Substitutions in a minibinder designed against an Amycolatopsis DUF4240 protein

A helical tyrosine, set between acidic residues and a leucine-rich loop, marks this site on the DUF4240 domain-containing protein of Amycolatopsis sp. FDAARGOS 1241. All structures and effects on binding described here are computed, and none has been tested by experiment.

Target sequence: MLPVTDEDPAATRFWQLIDSARASGGSAAELLAGRPRDEIVAARHTLDGLLATAHRSTLWAAACLVNGGCSDDGFDYFRGWLLTQGRTVFEAAIADPDSLADVPAVRAAAAGGGELECEDVLYLATTAHLTATGEPLLAGGLLTRLPPLEPDFDVEDPDEVRERLPRLAELFES

Starting binder, 82 residues: MRRRRRGRRRVRVTVRLKGSEEEEELEVENVRSAVRYVLSGFAPFVRARLPKSFRDMTLEELQELFDAVSDYFEELRVEEVD

In the starting model, the binder's first helix lies against that tyrosine, target Y123. Binder arginines pair with the acidic residues, while the binder's strands and several aromatic side chains meet the target loop around L138. Every substitution is in the binder, and each mutant is compared with the parent sequence, meaning the best design up to that point.

V15G removes a first-strand side chain that packs against target L143. The substitution is predicted to impair binding severely, and the mutant has no reliable placement on the target. Glycine offers no nonpolar side chain and favors strands poorly, so both the contact and the binder's own sheet may suffer.

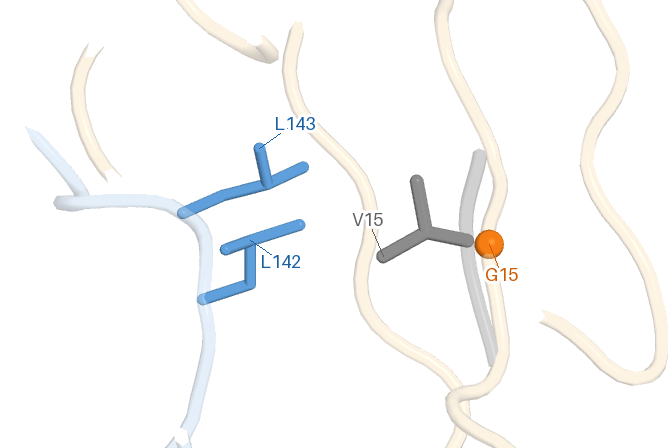
V15G, overlaid on the parent's pose near target L142 and L143, with the old side chain in gray, the new in orange and target residues in blue. Here and below, any dashes link polar atoms that lie close in one sampled model; the description keeps to bonds found in a majority of the models.

The next mutant combines R6V, at a loop position without lasting target contact, and F45H, at a first-helix position that only grazes target L130. The modeled interface binds far worse, with no well-defined pose. Such scant contacts do not explain the loss, and the two substitutions cannot be separated.

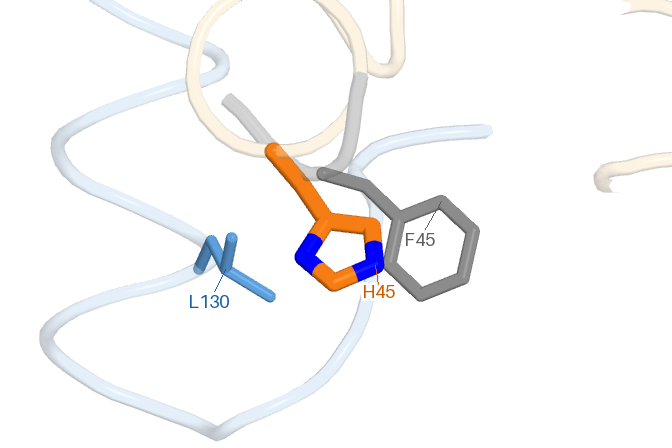
F45H, overlaid on the parent's pose near target L130.

L17M and R55L are made together. Binder L17, in the first strand, rests on target L138, while the loop residue R55 lies against target Y77 and forms salt bridges with E115 and E117. Predicted affinity declines steeply, and the complex cannot be modeled with confidence. Leucine cannot replace those charge pairs, which is a plausible cause, although the methionine may contribute.

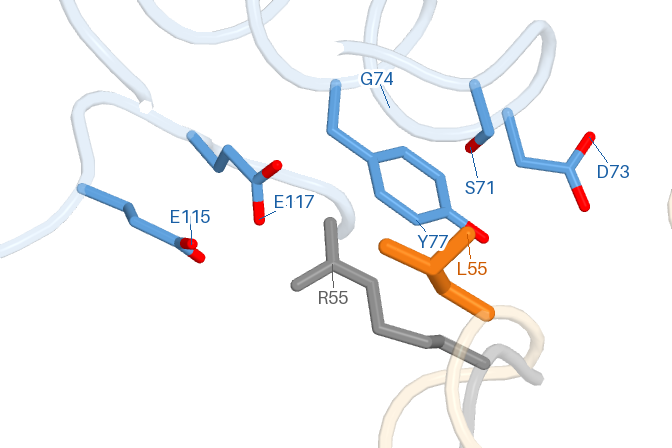
R55L with target S71, D73, G74, Y77, E115 and E117.

F45P alone replaces the helical phenylalanine at the fringe of target L130. Carrying it, the binder is expected to attach much less firmly, and no dependable pose emerges. Proline lacks a backbone amide hydrogen and here follows binder P44, so it may distort the helix. The histidine mutant also raises the possibility that the phenyl ring supports the binder's fold.

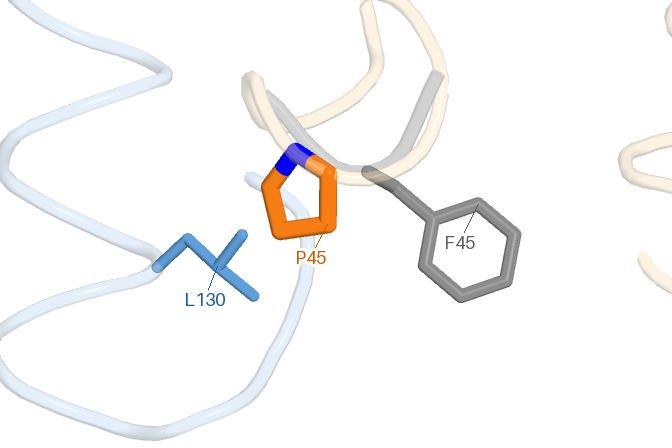
F45P, overlaid on the parent's pose near target L130.

E24K is paired with S33I. Binder E24, in the second strand, lies along target G141, L142 and L143 and hydrogen-bonds to the backbone of both leucines; S33, in the first helix, brushes target D72 and D73. The predicted outcome is a gain in binding, and this mutant becomes the parent sequence. The pose shifts, placing K24 against target L138 and leaving I33 without a lasting contact. Binder V15 moves from target L143 to L138, L17 gains target P136, and Y37 trades its hydrogen bond with target D76 for packing on A139. Binder R36 stops packing on target D73. The new fit around the target loop may account for the gain, but this comparison credits neither substitution individually.

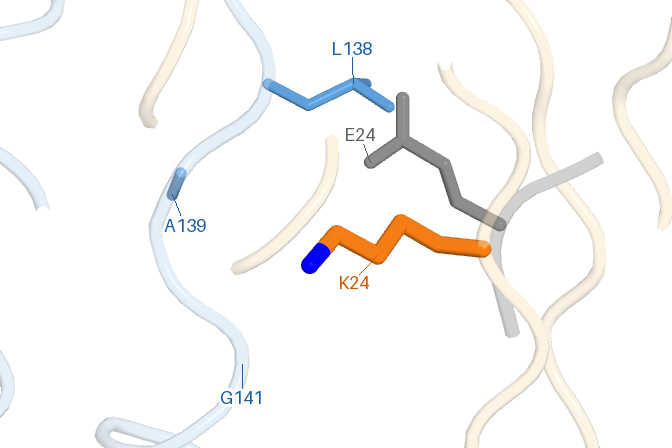
E24K with target L138, A139 and G141, the earlier binder superimposed on the mutant's pose.

G41H and A48L both fall in the first helix, where G41 lightly touches target T126, L130, P136 and L137, and A48 has no persistent contact. This mutant is predicted to be much looser than the parent sequence. H41 hydrogen-bonds to the backbone of target L137 and packs on L138, L48 gains no partner, and binder Y37 loses its packing on target A139. The histidine may crowd a close approach that glycine allows.

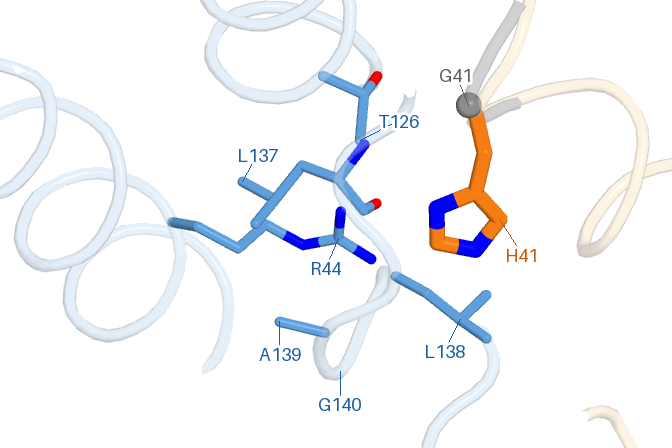
G41H with target R44, T126, L137, L138, A139 and G140.

R4Y, in the N-terminal loop, and L26E, in the second strand, replace residues with no steady hold on the target in this parent. Together they are predicted to impair binding. Y4 remains free, and E26 forms a hydrogen bond to the backbone of target G141. That bond may not repay the cost of bringing another negative charge to an acidic target.

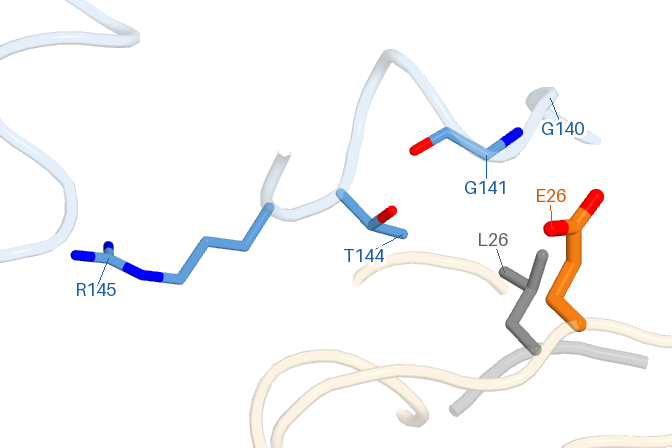
L26E with target G140, G141, T144 and R145.

K24E restores the original glutamate in place of the lysine that packs on target L138, while keeping I33. The modeled interface binds worse. E24 now only skims L138, and binder V15 loses its packing on the same leucine. This single change shows that lysine is favored in this background, perhaps because its longer hydrocarbon stem covers the leucine and its charge better suits the target.

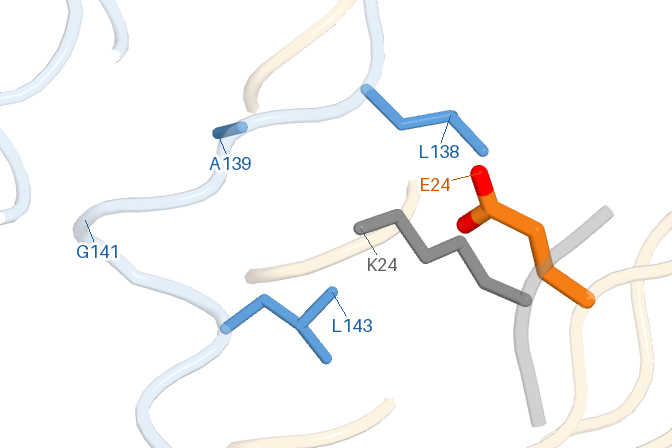
K24E with target L138, A139, G141 and L143.

A43V enlarges a first-helix residue that sits against target Y123. Predicted affinity improves, and the substitution joins E24K and S33I in the parent sequence. Valine keeps the same partner, so its additional methyl groups probably fill the space beside the aromatic ring more completely.

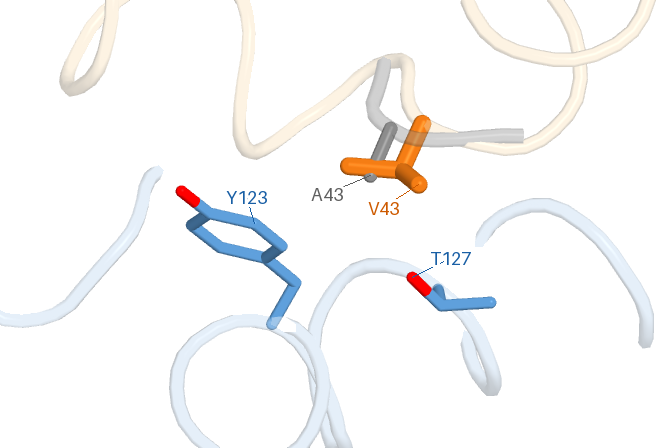
A43V with target Y123 and T127.

L17Y and Y37W are introduced together. Binder L17 packs on target P136 and L138, and Y37, in the first helix, packs on target A139 and hydrogen-bonds to its backbone. With both, the binder is expected to attach less firmly. Y17 keeps the leucine's partners, while W37 retains the A139 interactions and adds target L138 and T144. The contacts offer no clear explanation, though the larger rings may fit less comfortably.

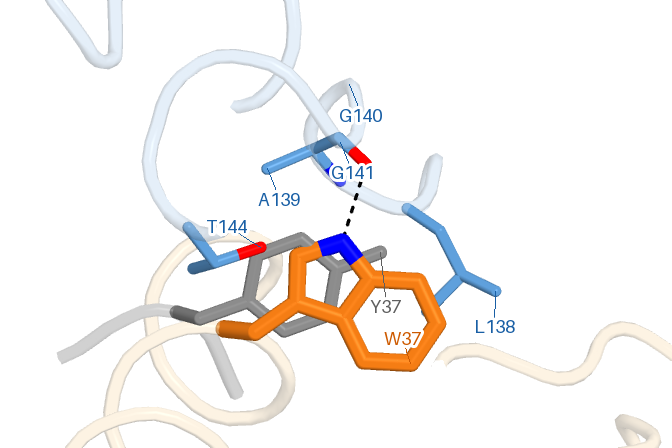
Y37W with target L138, A139, G140, G141 and T144.

R8K alters a loop arginine that forms a salt bridge with target D72, and the accompanying V43A shortens the side chain on target Y123. The computed outcome is a loss of binding. K8 does not sustain the bridge, while A43 still touches Y123. Binder S53 gains a hydrogen bond to target Y77, and F73 leaves target L138. The result agrees with the earlier preference for valine, but the missing bridge could also matter.

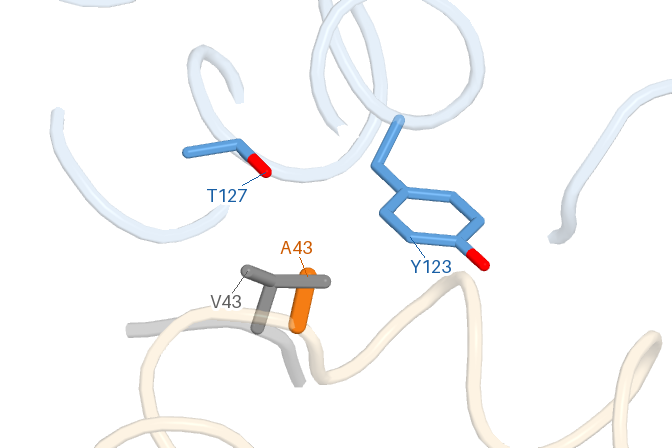
V43A with target Y123 and T127.

R4Y is next made alone, at a loop position that does not engage the target. The mutant is probably indistinguishable from the parent sequence in predicted binding, and it is not carried forward. Tyrosine likewise finds no partner. This points to L26E as the likelier liability in the earlier pair, although the parent has since changed.

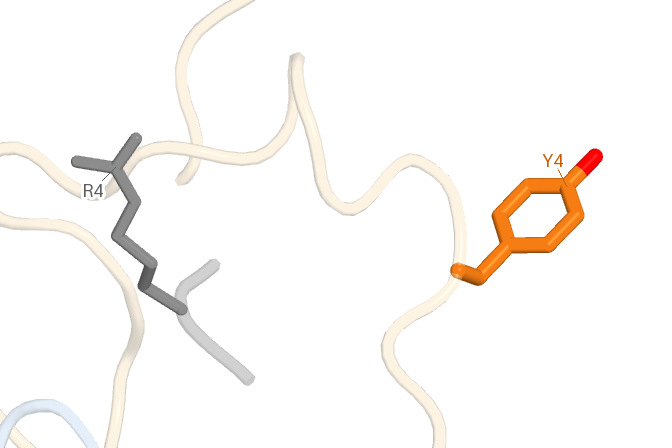
R4Y, with the earlier binder superimposed on the mutant's pose and no target residue near enough to draw.

G41H on its own replaces the helical glycine that skirts target T126, L130, P136 and L137. It is predicted to impair binding severely. H41 again bonds to the backbone of target L137, but the pose shifts, and binder V15, L17 and V28 lose their packing on target L138, P136 and T144, respectively. Histidine thus suffices for a large loss without A48L, probably because its bulk pushes the partners out of register.

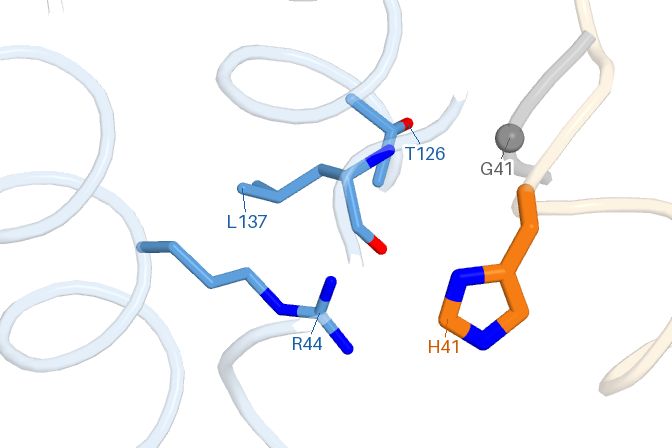
G41H with target R44, T126 and L137.

F54W and R55Y change neighboring loop residues. Binder F54 packs on target Y123 and hydrogen-bonds through its backbone to target E119; R55 lies on target Y77 and pairs with E117. The modeled interface binds far worse. W54 has a hydrogen bond to E119 but no packing on Y123, and Y55 turns to hydrogen-bond with target S71 and rest on D73. The pose shifts, separating binder V28 from target T144 and Y37 from target A139. Loss of either the aromatic packing or the salt bridge could be responsible.

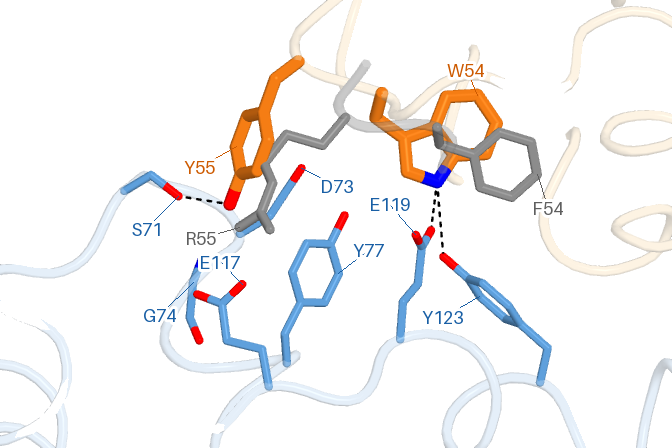
F54W and R55Y with target S71, D73, G74, Y77, E117, E119 and Y123.

F45P is revisited in the current parent, where the helical phenylalanine has no steady target contact. Predicted affinity declines sharply, again without a reliable pose. With no direct interaction to lose, the likely cause lies within the binder, in the shape or support of its first helix.

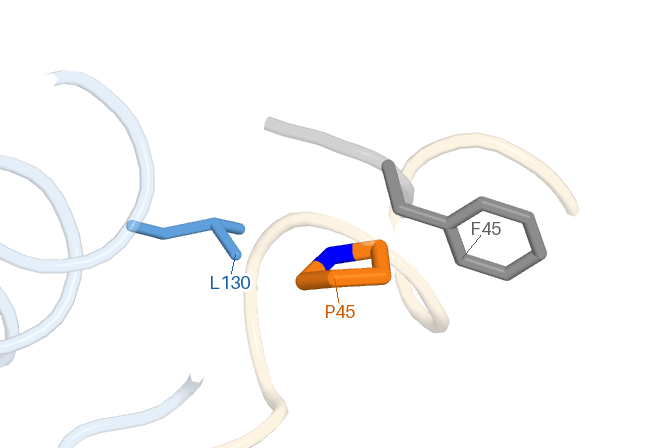
F45P with target L130.

L26W is combined with Y37W. In this parent, the strand residue L26 packs on target G141 and R145, while Y37 packs on target A139 and bonds to its backbone. The doubly substituted binder is expected to attach less firmly. W26 moves to target A139 and T144, and W37 packs on A139 and L143 without the hydrogen bond. Binder V28 loses target T144, although F54 gains packing on target E119 and R55 a salt bridge to E115. The tryptophans may compete for room along the target loop, but their separate effects are unknown.

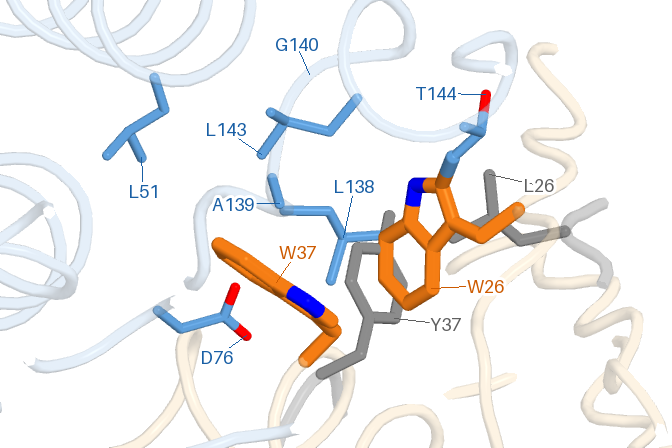
L26W and Y37W with target L51, D76, L138, A139, G140, L143 and T144.

F54S removes the ring from the loop residue that packs on target Y123 and bonds through its backbone to E119. The predicted outcome is a large loss of binding. Serine keeps neither interaction and the pose shifts: binder R36 gains target L122, while V15, L17 and V28 lose target L138, P136 and T144. Since tryptophan also fails to retain the Y123 contact, a ring of phenylalanine's size probably helps set the whole binder's position.

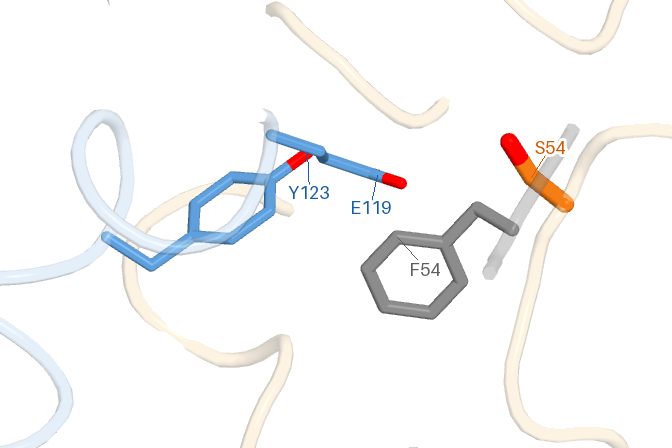
F54S with target E119 and Y123.

The best design overall carries E24K, S33I and A43V. Its interface is modeled with confidence, and it is predicted to bind far better than the starting binder.

Final sequence: MRRRRRGRRRVRVTVRLKGSEEEKELEVENVRIAVRYVLSGFVPFVRARLPKSFRDMTLEELQELFDAVSDYFEELRVEEVD

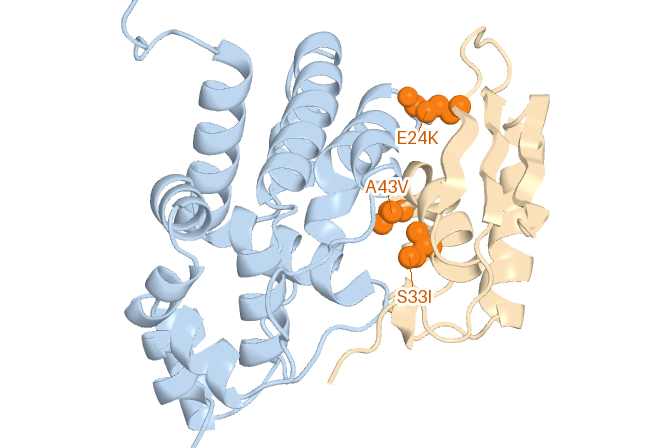
The final complex, with the target in pale blue, the binder in pale orange and side chains that differ from the start as orange spheres.

The predictions favor close nonpolar packing around target Y123, supplied by valine at binder position 43 and phenylalanine at 54, with P44 on target T127 and L130. Along the target loop from P136 to R145, they favor moderately sized hydrophobic residues at binder positions 15, 17 and 26 and tyrosine at 37, supported in the model by V28, F42, Y72 and F73. Lysine is preferred to glutamate at binder position 24, although it has no steady contact in the final model; the value of I33 is unresolved.

The target's acidic residues appear best met by arginine: binder R8 with target D72, R36 with D73 and D76, R47 with E119 and D120, and R55 with E117. This preference rests on modeled contacts and on paired substitutions at positions 8 and 55. The predictions most clearly disfavor removing the side chain at binder position 15, replacing G41 with bulky histidine, putting proline at 45 or shrinking F54. Less certainly, they argue against larger aromatics along the target loop, where new contacts do not bring better predicted binding.